Client: How does a small protein grip an exposed strand edge, where backbone groups need hydrogen bonds and greasy side chains lie among charged ones? My target is a haloacid dehalogenase from Prolixibacteraceae.

Target sequence: MKKYEQLFFDLDHTLWDFETNSRLAMLETVAELKLTDLIADFDTFFDYYEAINTKLWEAYRNQEIRKPELVRKRFEETLRHFDIDGVDPLAMNELYLKLMPLQTQLYPDVIETLDYLKQKRYPMHIITNGFTEVQHRKIESSGLRPYFDRIFISEEIQAPKPDKRIFQHALKCCNSKKSKSIMIGDSWDSDILGAKGMGISQVFVLKNNNIQATPPKKEWGKFKKYYFEKINPASTTYFIEKIALLTKLF

Starting minibinder, 88 residues: EEFVMIKEKEDGSTIIIVVDIEEDDDGVVLVNIEFKNEDGEIIKEYDFKLEEVEDVFDEITPDFDIVVRELFKALAEVLKEYLFYRRR

Predicted structure:
Amino acid sequence: MKKYEQLFFDLDHTLWDFETNSRLAMLETVAELKLTDLIADFDTFFDYYEAINTKLWEAYRNQEIRKPELVRKRFEETLRHFDIDGVDPLAMNELYLKLMPLQTQLYPDVIETLDYLKQKRYPMHIITNGFTEVQHRKIESSGLRPYFDRIFISEEIQAPKPDKRIFQHALKCCNSKKSKSIMIGDSWDSDILGAKGMGISQVFVLKNNNIQATPPKKEWGKFKKYYFEKINPASTTYFIEKIALLTKLF
Amino acid sequence: EEFVMIKEKEDGSTIIIVVDIEEDDDGVVLVNIEFKNEDGEIIKEYDFKLEEVEDVFDEITPDFDIVVRELFKALAEVLKEYLFYRRR
């Protein structure tokens, strides 16, 4: 008898190599907009963009801003910081979102691991924070689609993780009991605490190359607050340092 | 409450670390840590009160890499803050 019957996966940073793919997409965006010569150090430019994007996604997840502000500000603030004029931030965002989901890199061992789980007949689904068309295209272009039955996207449901509504919707659509469900993801706040607050067991994926960057200490403070508000359902939290170790759980 | 870490050692073998945390009727938080091999055999086990966690962490971590040490230190810090918050 399987302990867990339904597996729910995060997409970005868990399966789809967001770090590599987003960098490649930004390189193409900058090149198409002819900004290459205006950017002295692309790595510095990209790191600044990613910091802003992370901050704005946190605000969006907490319902402090809406999509139009997020997609505009991430490019507007980056361009302003590097004194780049003459570029419409919304046009840049539109080009970036066209190029980004065409990137195909997955983290090591993802396909082999999903093959294993599929052979064991585990139903697998995705719960992802992101934009509807963008997330579907990532899944299709990277070859992930055949492994997943249902895809739950925060924009479609109007509830980003860790909002319980996206987890409730996923459980309902899959006719799954929370005690037989498990959430696999790399974000402590959105994936792990979100699922834990629902009584869903969790697998926290610690990326190997960032072992000293296992949940940053600043995020553990958020764990304390969220934990007090969500600690009642029995669940198990699993920690694995790479996705391939799922074959030791299932 | 149960936490399970699955770690692959440098020699390719797998270590399973099971952390069970319970609170007794007096509000004392008791922590049990079991280190198991792939066959489920307990290699090492620790039982302690959460208030003693820093002393036990020093005994545990010399045998494991930095990831295990930092993860348990962070988890213990969060649990200590949880207990402090409950007392208010």

Consultant: Every structure and outcome here is a computed prediction, plausible but unconfirmed by measurement. The binder lays its first strand along that edge, with V4 and I6 making backbone hydrogen bonds to target T237 and F239. Binder E1, K7, E8 and E38 form salt bridges, while its second helix rests against target W220, F223 and Y227. Each variant is built on, and compared with, the best design so far, called the template.

Client: Is it true that V4->S/V78->L would leave predicted binding unaffected?

Consultant: No, it is predicted to drop sharply. Binder V4 lies against target Y238, and helix residue V78 against target F223. The variant has no reliable placement, so its contacts are unknown. Serine may be too small and polar, but either mutation could be responsible.

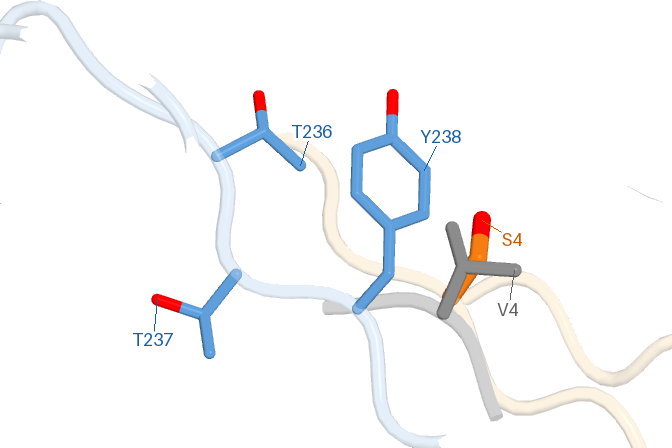
V4->S near target T236, T237 and Y238, with the old side chain gray, the new one orange and target residues blue. Throughout, dashed lines are the polar contacts of just the one model drawn; the discussion ignores those that don't recur across predictions.

Client: Can V4->T/R86->D out-bind the template in the model?

Consultant: No, it is predicted to fall short, and its position is again uncertain. Binder R86, on the second helix, has no lasting contact to lose. Threonine keeps valine's branching but replaces a methyl with a hydroxyl, which may suit target Y238 poorly.

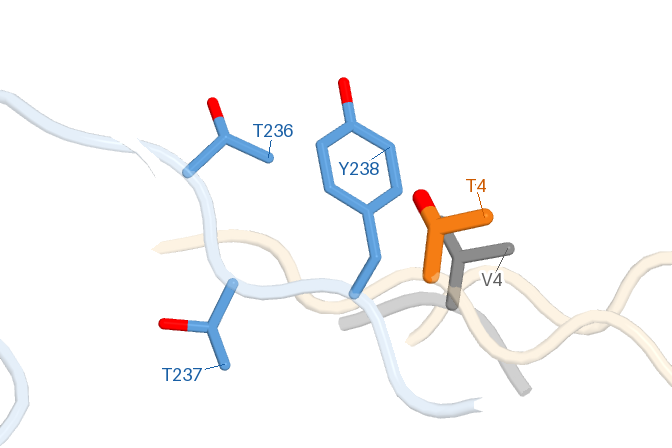
V4->T beside target T236, T237 and Y238.

Client: Is V4->I/I6->S something I'd regret ordering?

Consultant: Probably; predicted binding gets much worse. Binder I6 nestles against target I240 and L249, and no dependable arrangement emerges for the variant. Serine plausibly leaves that hydrophobic patch uncovered, though the extra bulk at binder position 4 may also hurt.

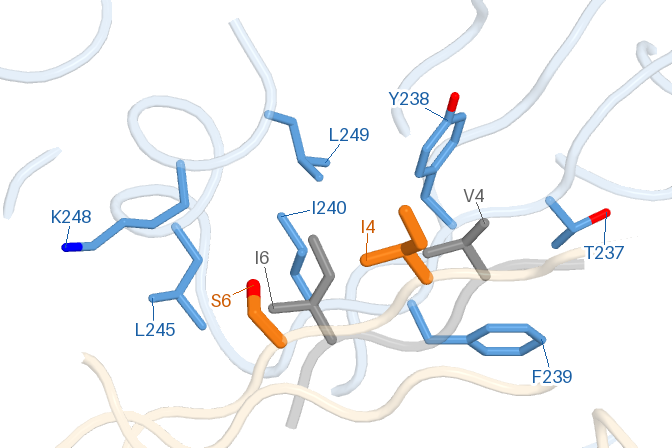
V4->I/I6->S with target Y238, F239, I240 and L249.

Client: Would E1->Q/L71->M leave modelled binding unaffected?

Consultant: Yes, essentially no change is predicted. At the strand's tip, binder Q1 trades a salt bridge with target K196 for packing on target I231. In the second helix, M71 only grazes target W220, where leucine packs. The template stays.

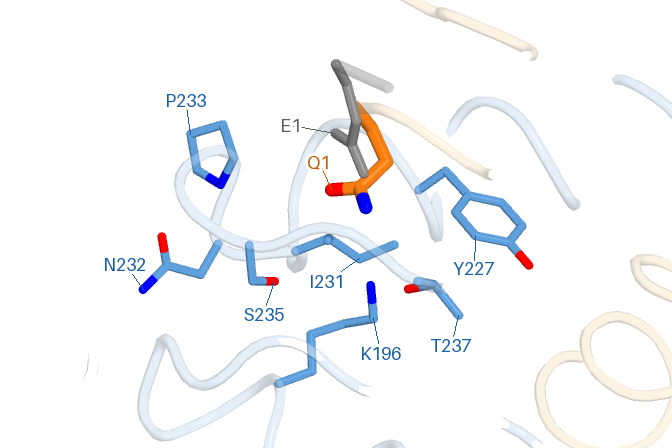
E1->Q with target K196, Y227 and I231.

Client: Is F3->Q/E38->Q expected to out-bind the template?

Consultant: No, predicted binding is weaker. The binder shifts, and its strand residue Q3 keeps target F239 but loses target T237. Its loop residue Q38 gives up the salt bridge to target K248. Losing either the ring or the charge could explain this.

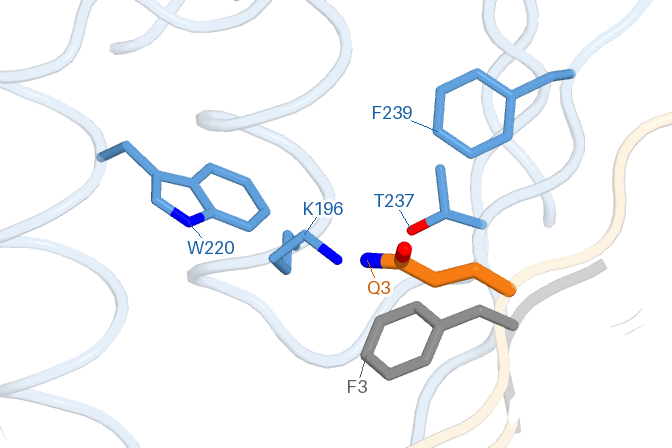
F3->Q near target T237 and F239.

Client: Would I regret ordering E8->K/L71->M?

Consultant: Probably; computed binding worsens. Binder E8, on the first strand, pairs with target K242, whereas K8 merely brushes target E241. Binder M71 moves from target W220 to F239 as the complex shifts. Since methionine is tolerated alongside E1->Q, the charge reversal is the likelier cause.

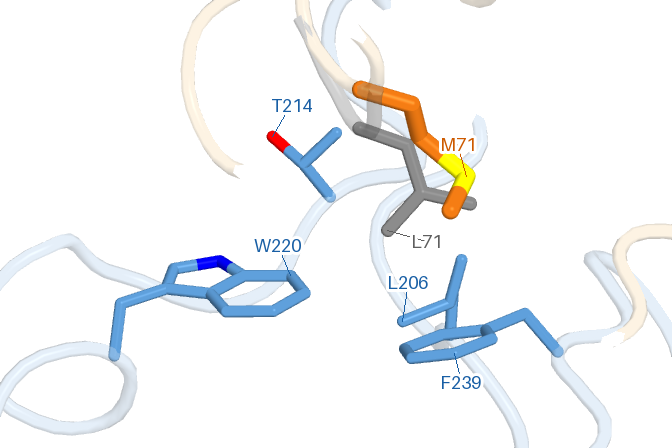
L71->M among target L206, W220 and F239.

Client: Is it true that E1->D/Y85->N would leave predicted binding unchanged?

Consultant: Yes, it is predicted to stay about level. Binder D1 retains the bridge to target K196 and adds packing and a hydrogen bond with target Y227. Helix position 85 has no steady partner either way. A shift brings binder E70 against target T214 and binder V78 against target K224, without evident benefit.

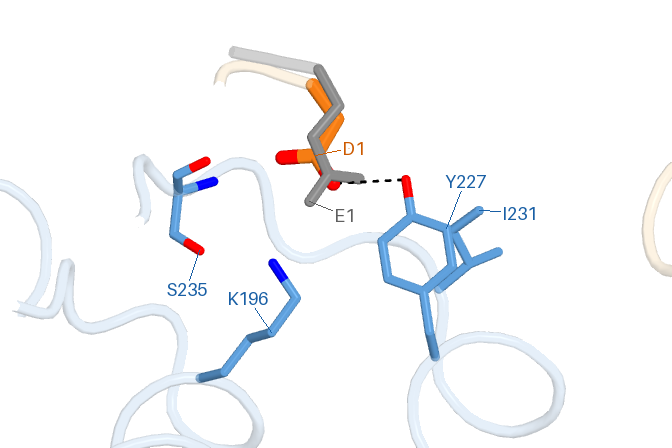
E1->D with target K196 and Y227.

Client: Can L71->F/E81->Q beat the template?

Consultant: No, the prediction is a tie. Binder F71 packs against target F239 instead of W220, and helix residue Q81 newly reaches target K224 and F228. In the shifted complex, binder E2 pairs with target K3, but binder F3 loses target F239. Gains and losses may cancel.

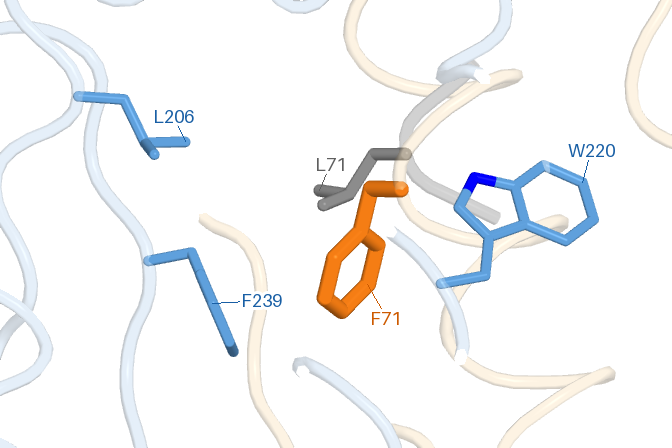
L71->F among target L206, W220 and F239.

Client: Is V4->I/I6->Y an order I'd regret?

Consultant: Probably; modelled binding declines. Both residues keep their backbone hydrogen bonds and packing partners, with binder I4 adding target T236 and binder Y6 adding target K248. Yet the binder shifts, and its E2 stops packing on target T236. Larger side chains may fit this strand pairing less comfortably.

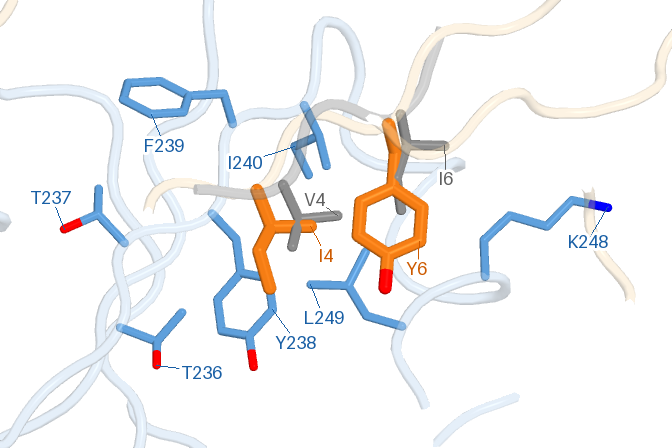
V4->I/I6->Y along target T236, Y238, I240, K248 and L249.

Client: Would E8->K/I66->W leave computed binding as it is?

Consultant: No, it is expected to drop. Binder K8 loses the bridge to target K242, and helix position 66 has no regular contact before or after. The helix gains packing on target K224 and F228, apparently too little to compensate. Both variants carrying K8 fare worse, suggesting that the acid matters.

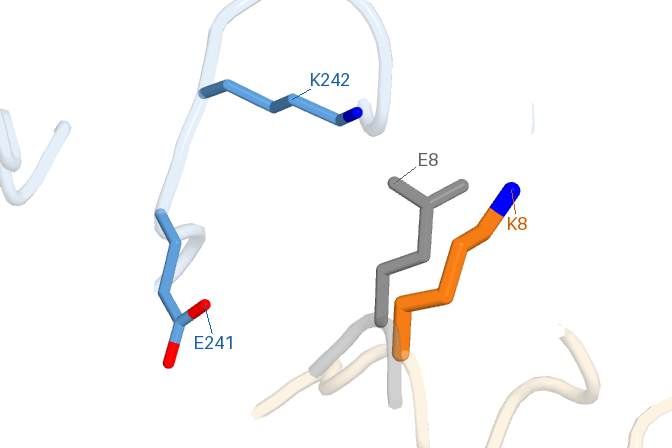
E8->K near target E241 and K242.

Client: Can E1->D/L71->Y out-bind the template in the predictions?

Consultant: Yes, it is predicted to, and it becomes the template. Binder Y71 leaves target W220 for target W188, F223 and F239, aromatic neighbours well suited to a broad ring. Binder D1 keeps target K196 and hydrogen-bonds to target Y227. A shift brings binder D65 and V67 onto target L206, although D65 also nears the like-charged target E241. The earlier tie involving D1 points toward tyrosine, without isolating it.

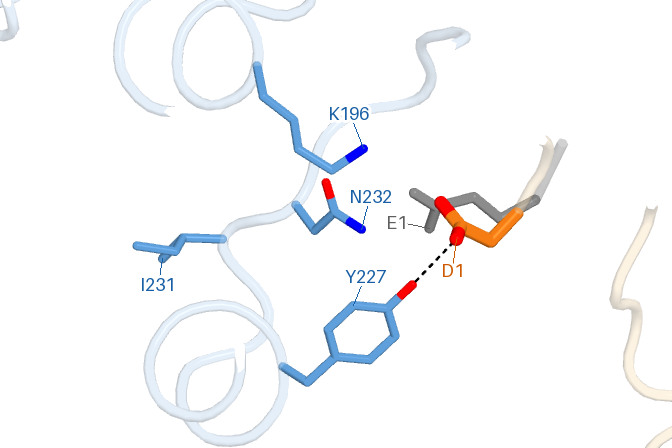
E1->D among target K196, Y227, I231 and N232.

Client: Would I be sorry to order V4->I/A74->I?

Consultant: Probably; predicted binding is far worse. Binder I4 adds target T236, while helix residue I74 reaches beyond target W220 to T214 and P215. The binder shifts, and its D65 and V67 leave target L206. Added bulk at either position may pry it out of place.

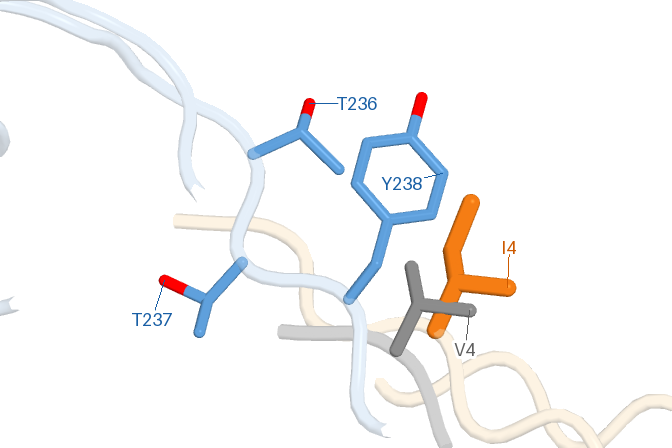
V4->I beside target T236, T237 and Y238.

Client: Is it true that D65->S/V78->Q would make no difference to modelled binding?

Consultant: No, it is predicted to rise, making this the template. Binder loop residue S65 only skims target L206 and E241, but removing its charge plausibly relieves repulsion from the latter, which binder M5 and K7 now lie against. Binder Q78 keeps target K224 while giving up valine's packing on target F223 and Y227, and binder E2 loses hydrogen bonds. Neither mutation can take sole credit.

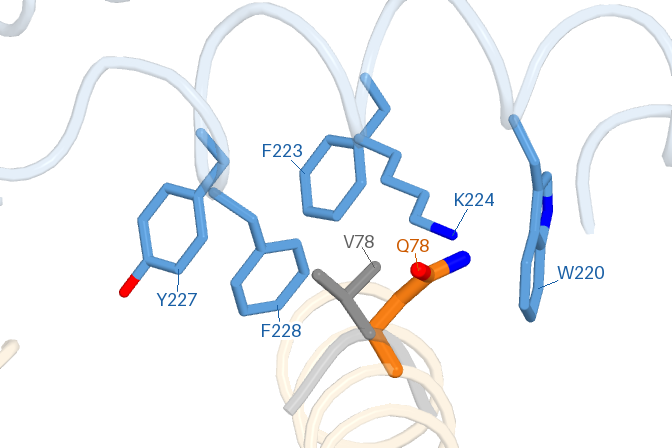
V78->Q among target F223, K224 and Y227.

Client: Can E8->I/S65->V do better than that?

Consultant: No, its predicted binding falls far short. Binder I8 exchanges the salt bridge to target K242 for packing on target L245, and binder V65 finds no stable partner. Binder I6 also slips off target I240, and binder V67 off target L206. A greasy contact seems a poor substitute for that charge pair.

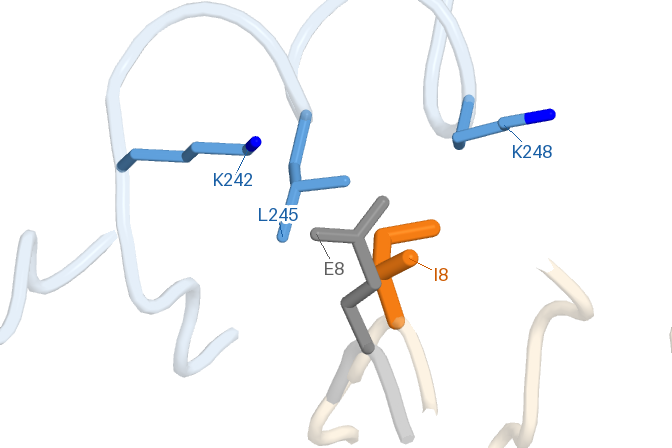
E8->I with target K242, L245 and K248.

Client: Is S65->K/E77->F something I'd regret?

Consultant: Probably; computed binding is much weaker. Binder K65 loses serine's faint contacts. Helix position 77, previously without a steady partner, now meets target W188, but with the binder docked differently. An exposed phenylalanine may favor another arrangement at the expense of the existing one.

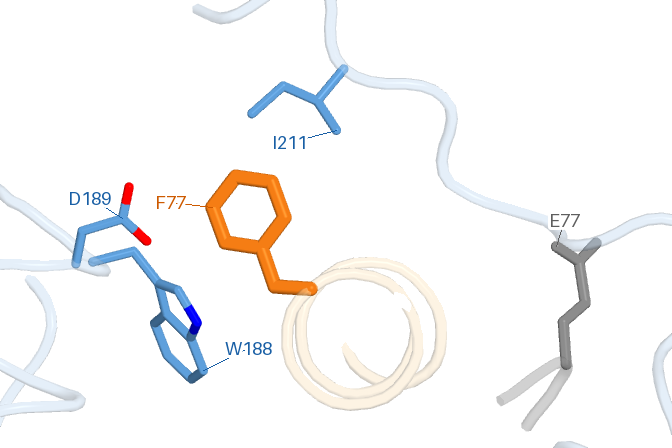
E77->F near target W188, D189 and I211, with the old binder laid onto the new pose.

Client: Would Y71->T/A74->S leave predicted binding intact?

Consultant: No, a large drop is predicted. Binder T71 touches target L206 and F239 but lacks tyrosine's reach to target W188 and F223. Binder S74 leaves target W220 and scarcely meets target T214 and P215. The helix finds other contacts as it shifts, but two small polar residues probably cover this aromatic surface poorly.

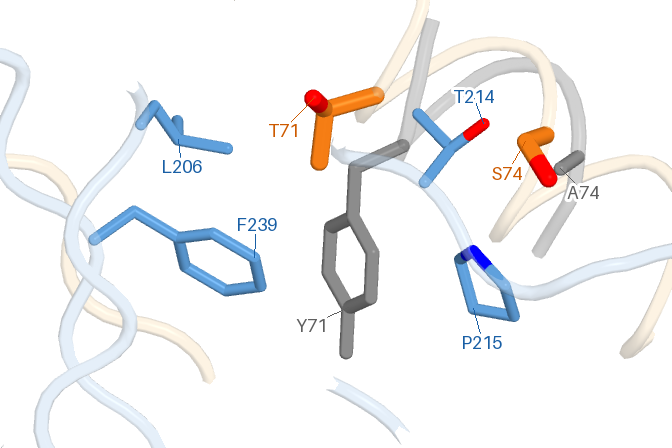
Y71->T/A74->S near target L206, T214, P215 and F239, with the old binder overlaid on the new pose.

Client: Is K7->P/L79->V predicted to out-bind the template?

Consultant: No, it is expected to fall far short. Binder K7 rests on target E241 and helix residue L79 on target F228; both replacements barely reach those partners. Proline lacks a backbone NH and may distort the strand, consistent with binder M5 and I6 losing packing. The shorter valine may add to the damage.

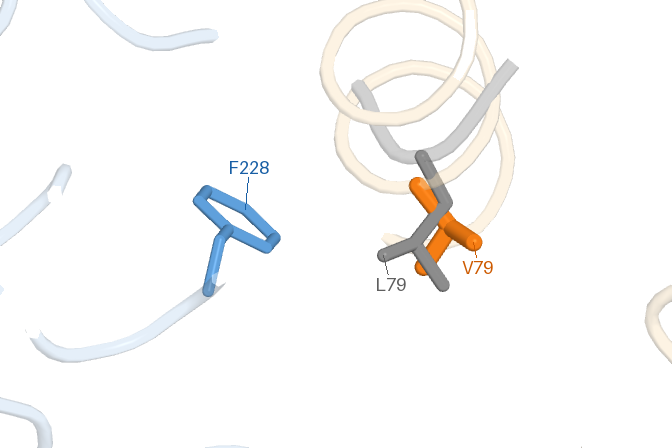
L79->V beside target F228, with the old binder superimposed on the new pose.

Client: Would I regret ordering D1->M/K7->R?

Consultant: No, it improves predicted binding and becomes the template. Binder M1 trades a hydrogen bond to target Y227 for packing on target I231 and N232. Binder R7 still lies against target E241 and adds a salt bridge, a pairing suited to arginine's broad charged group. Binder Y71 and A74 also shift onto target P215. Either mutation could supply the gain.

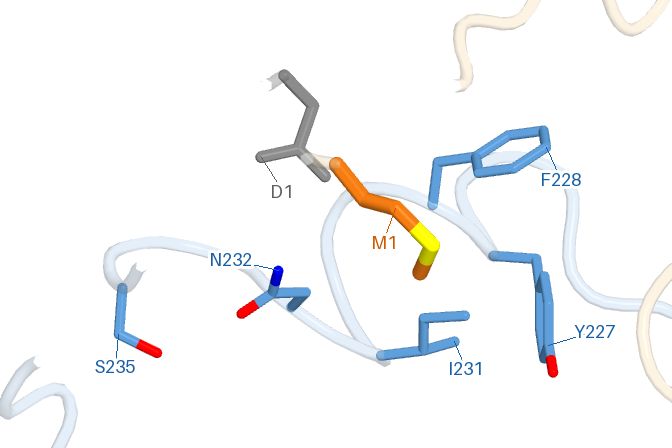
D1->M among target Y227, I231 and N232.

Client: Which design comes out best overall?

Consultant: That one, which carries E1->M/K7->R/D65->S/L71->Y/V78->Q relative to the start. It is predicted to bind far better than the starting design, with a confidently modelled interface.

Final sequence: MEFVMIREKEDGSTIIIVVDIEEDDDGVVLVNIEFKNEDGEIIKEYDFKLEEVEDVFDEITPDFSIVVREYFKALAEQLKEYLFYRRR

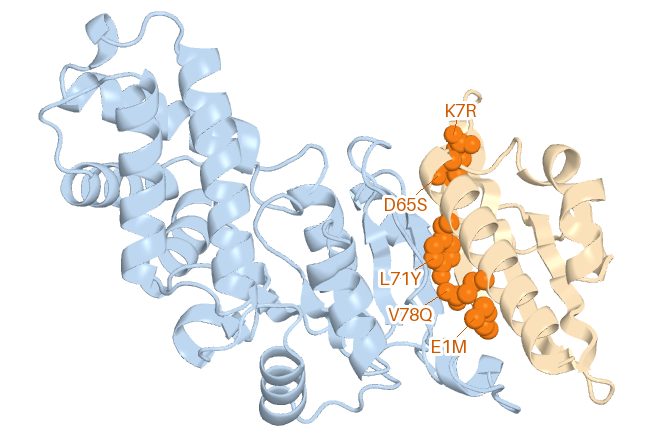
The whole final complex, with the target pale blue, the binder pale orange and side chains that differ from the start as orange spheres.

Client: So what does this target want from a binder?

Consultant: The predictions favor a strand paired with target T237 and F239, carrying moderately sized hydrophobic side chains: binder V4 against target Y238, and binder I6 against target I240 and L249. Complementary charges flank it, with binder R7, E8 and E38 meeting target E241, K242 and K248 respectively. Binder position 1 is more permissive, with methionine in the best design.

On the helix, they favor a broad aromatic at binder position 71, where tyrosine reaches target W188, P215 and F239. Small binder A74 fits against target P215, and binder L79 and Y82 cover target Y227 and F228. Polar groups can fit where they find partners: in the final design, binder Q78 hydrogen-bonds to target Y227 and the backbone of target P216. A small, neutral residue appears to suit binder position 65.

Because the mutations come in pairs, these preferences remain inferences. On the binder, the predictions argue against polar or larger residues at positions 4 and 6, proline in the pairing strand, removing the acid at 8, and shrinking the side chains at 71 or 79. Extra contacts alone do not ensure better predicted binding, especially when they displace existing ones.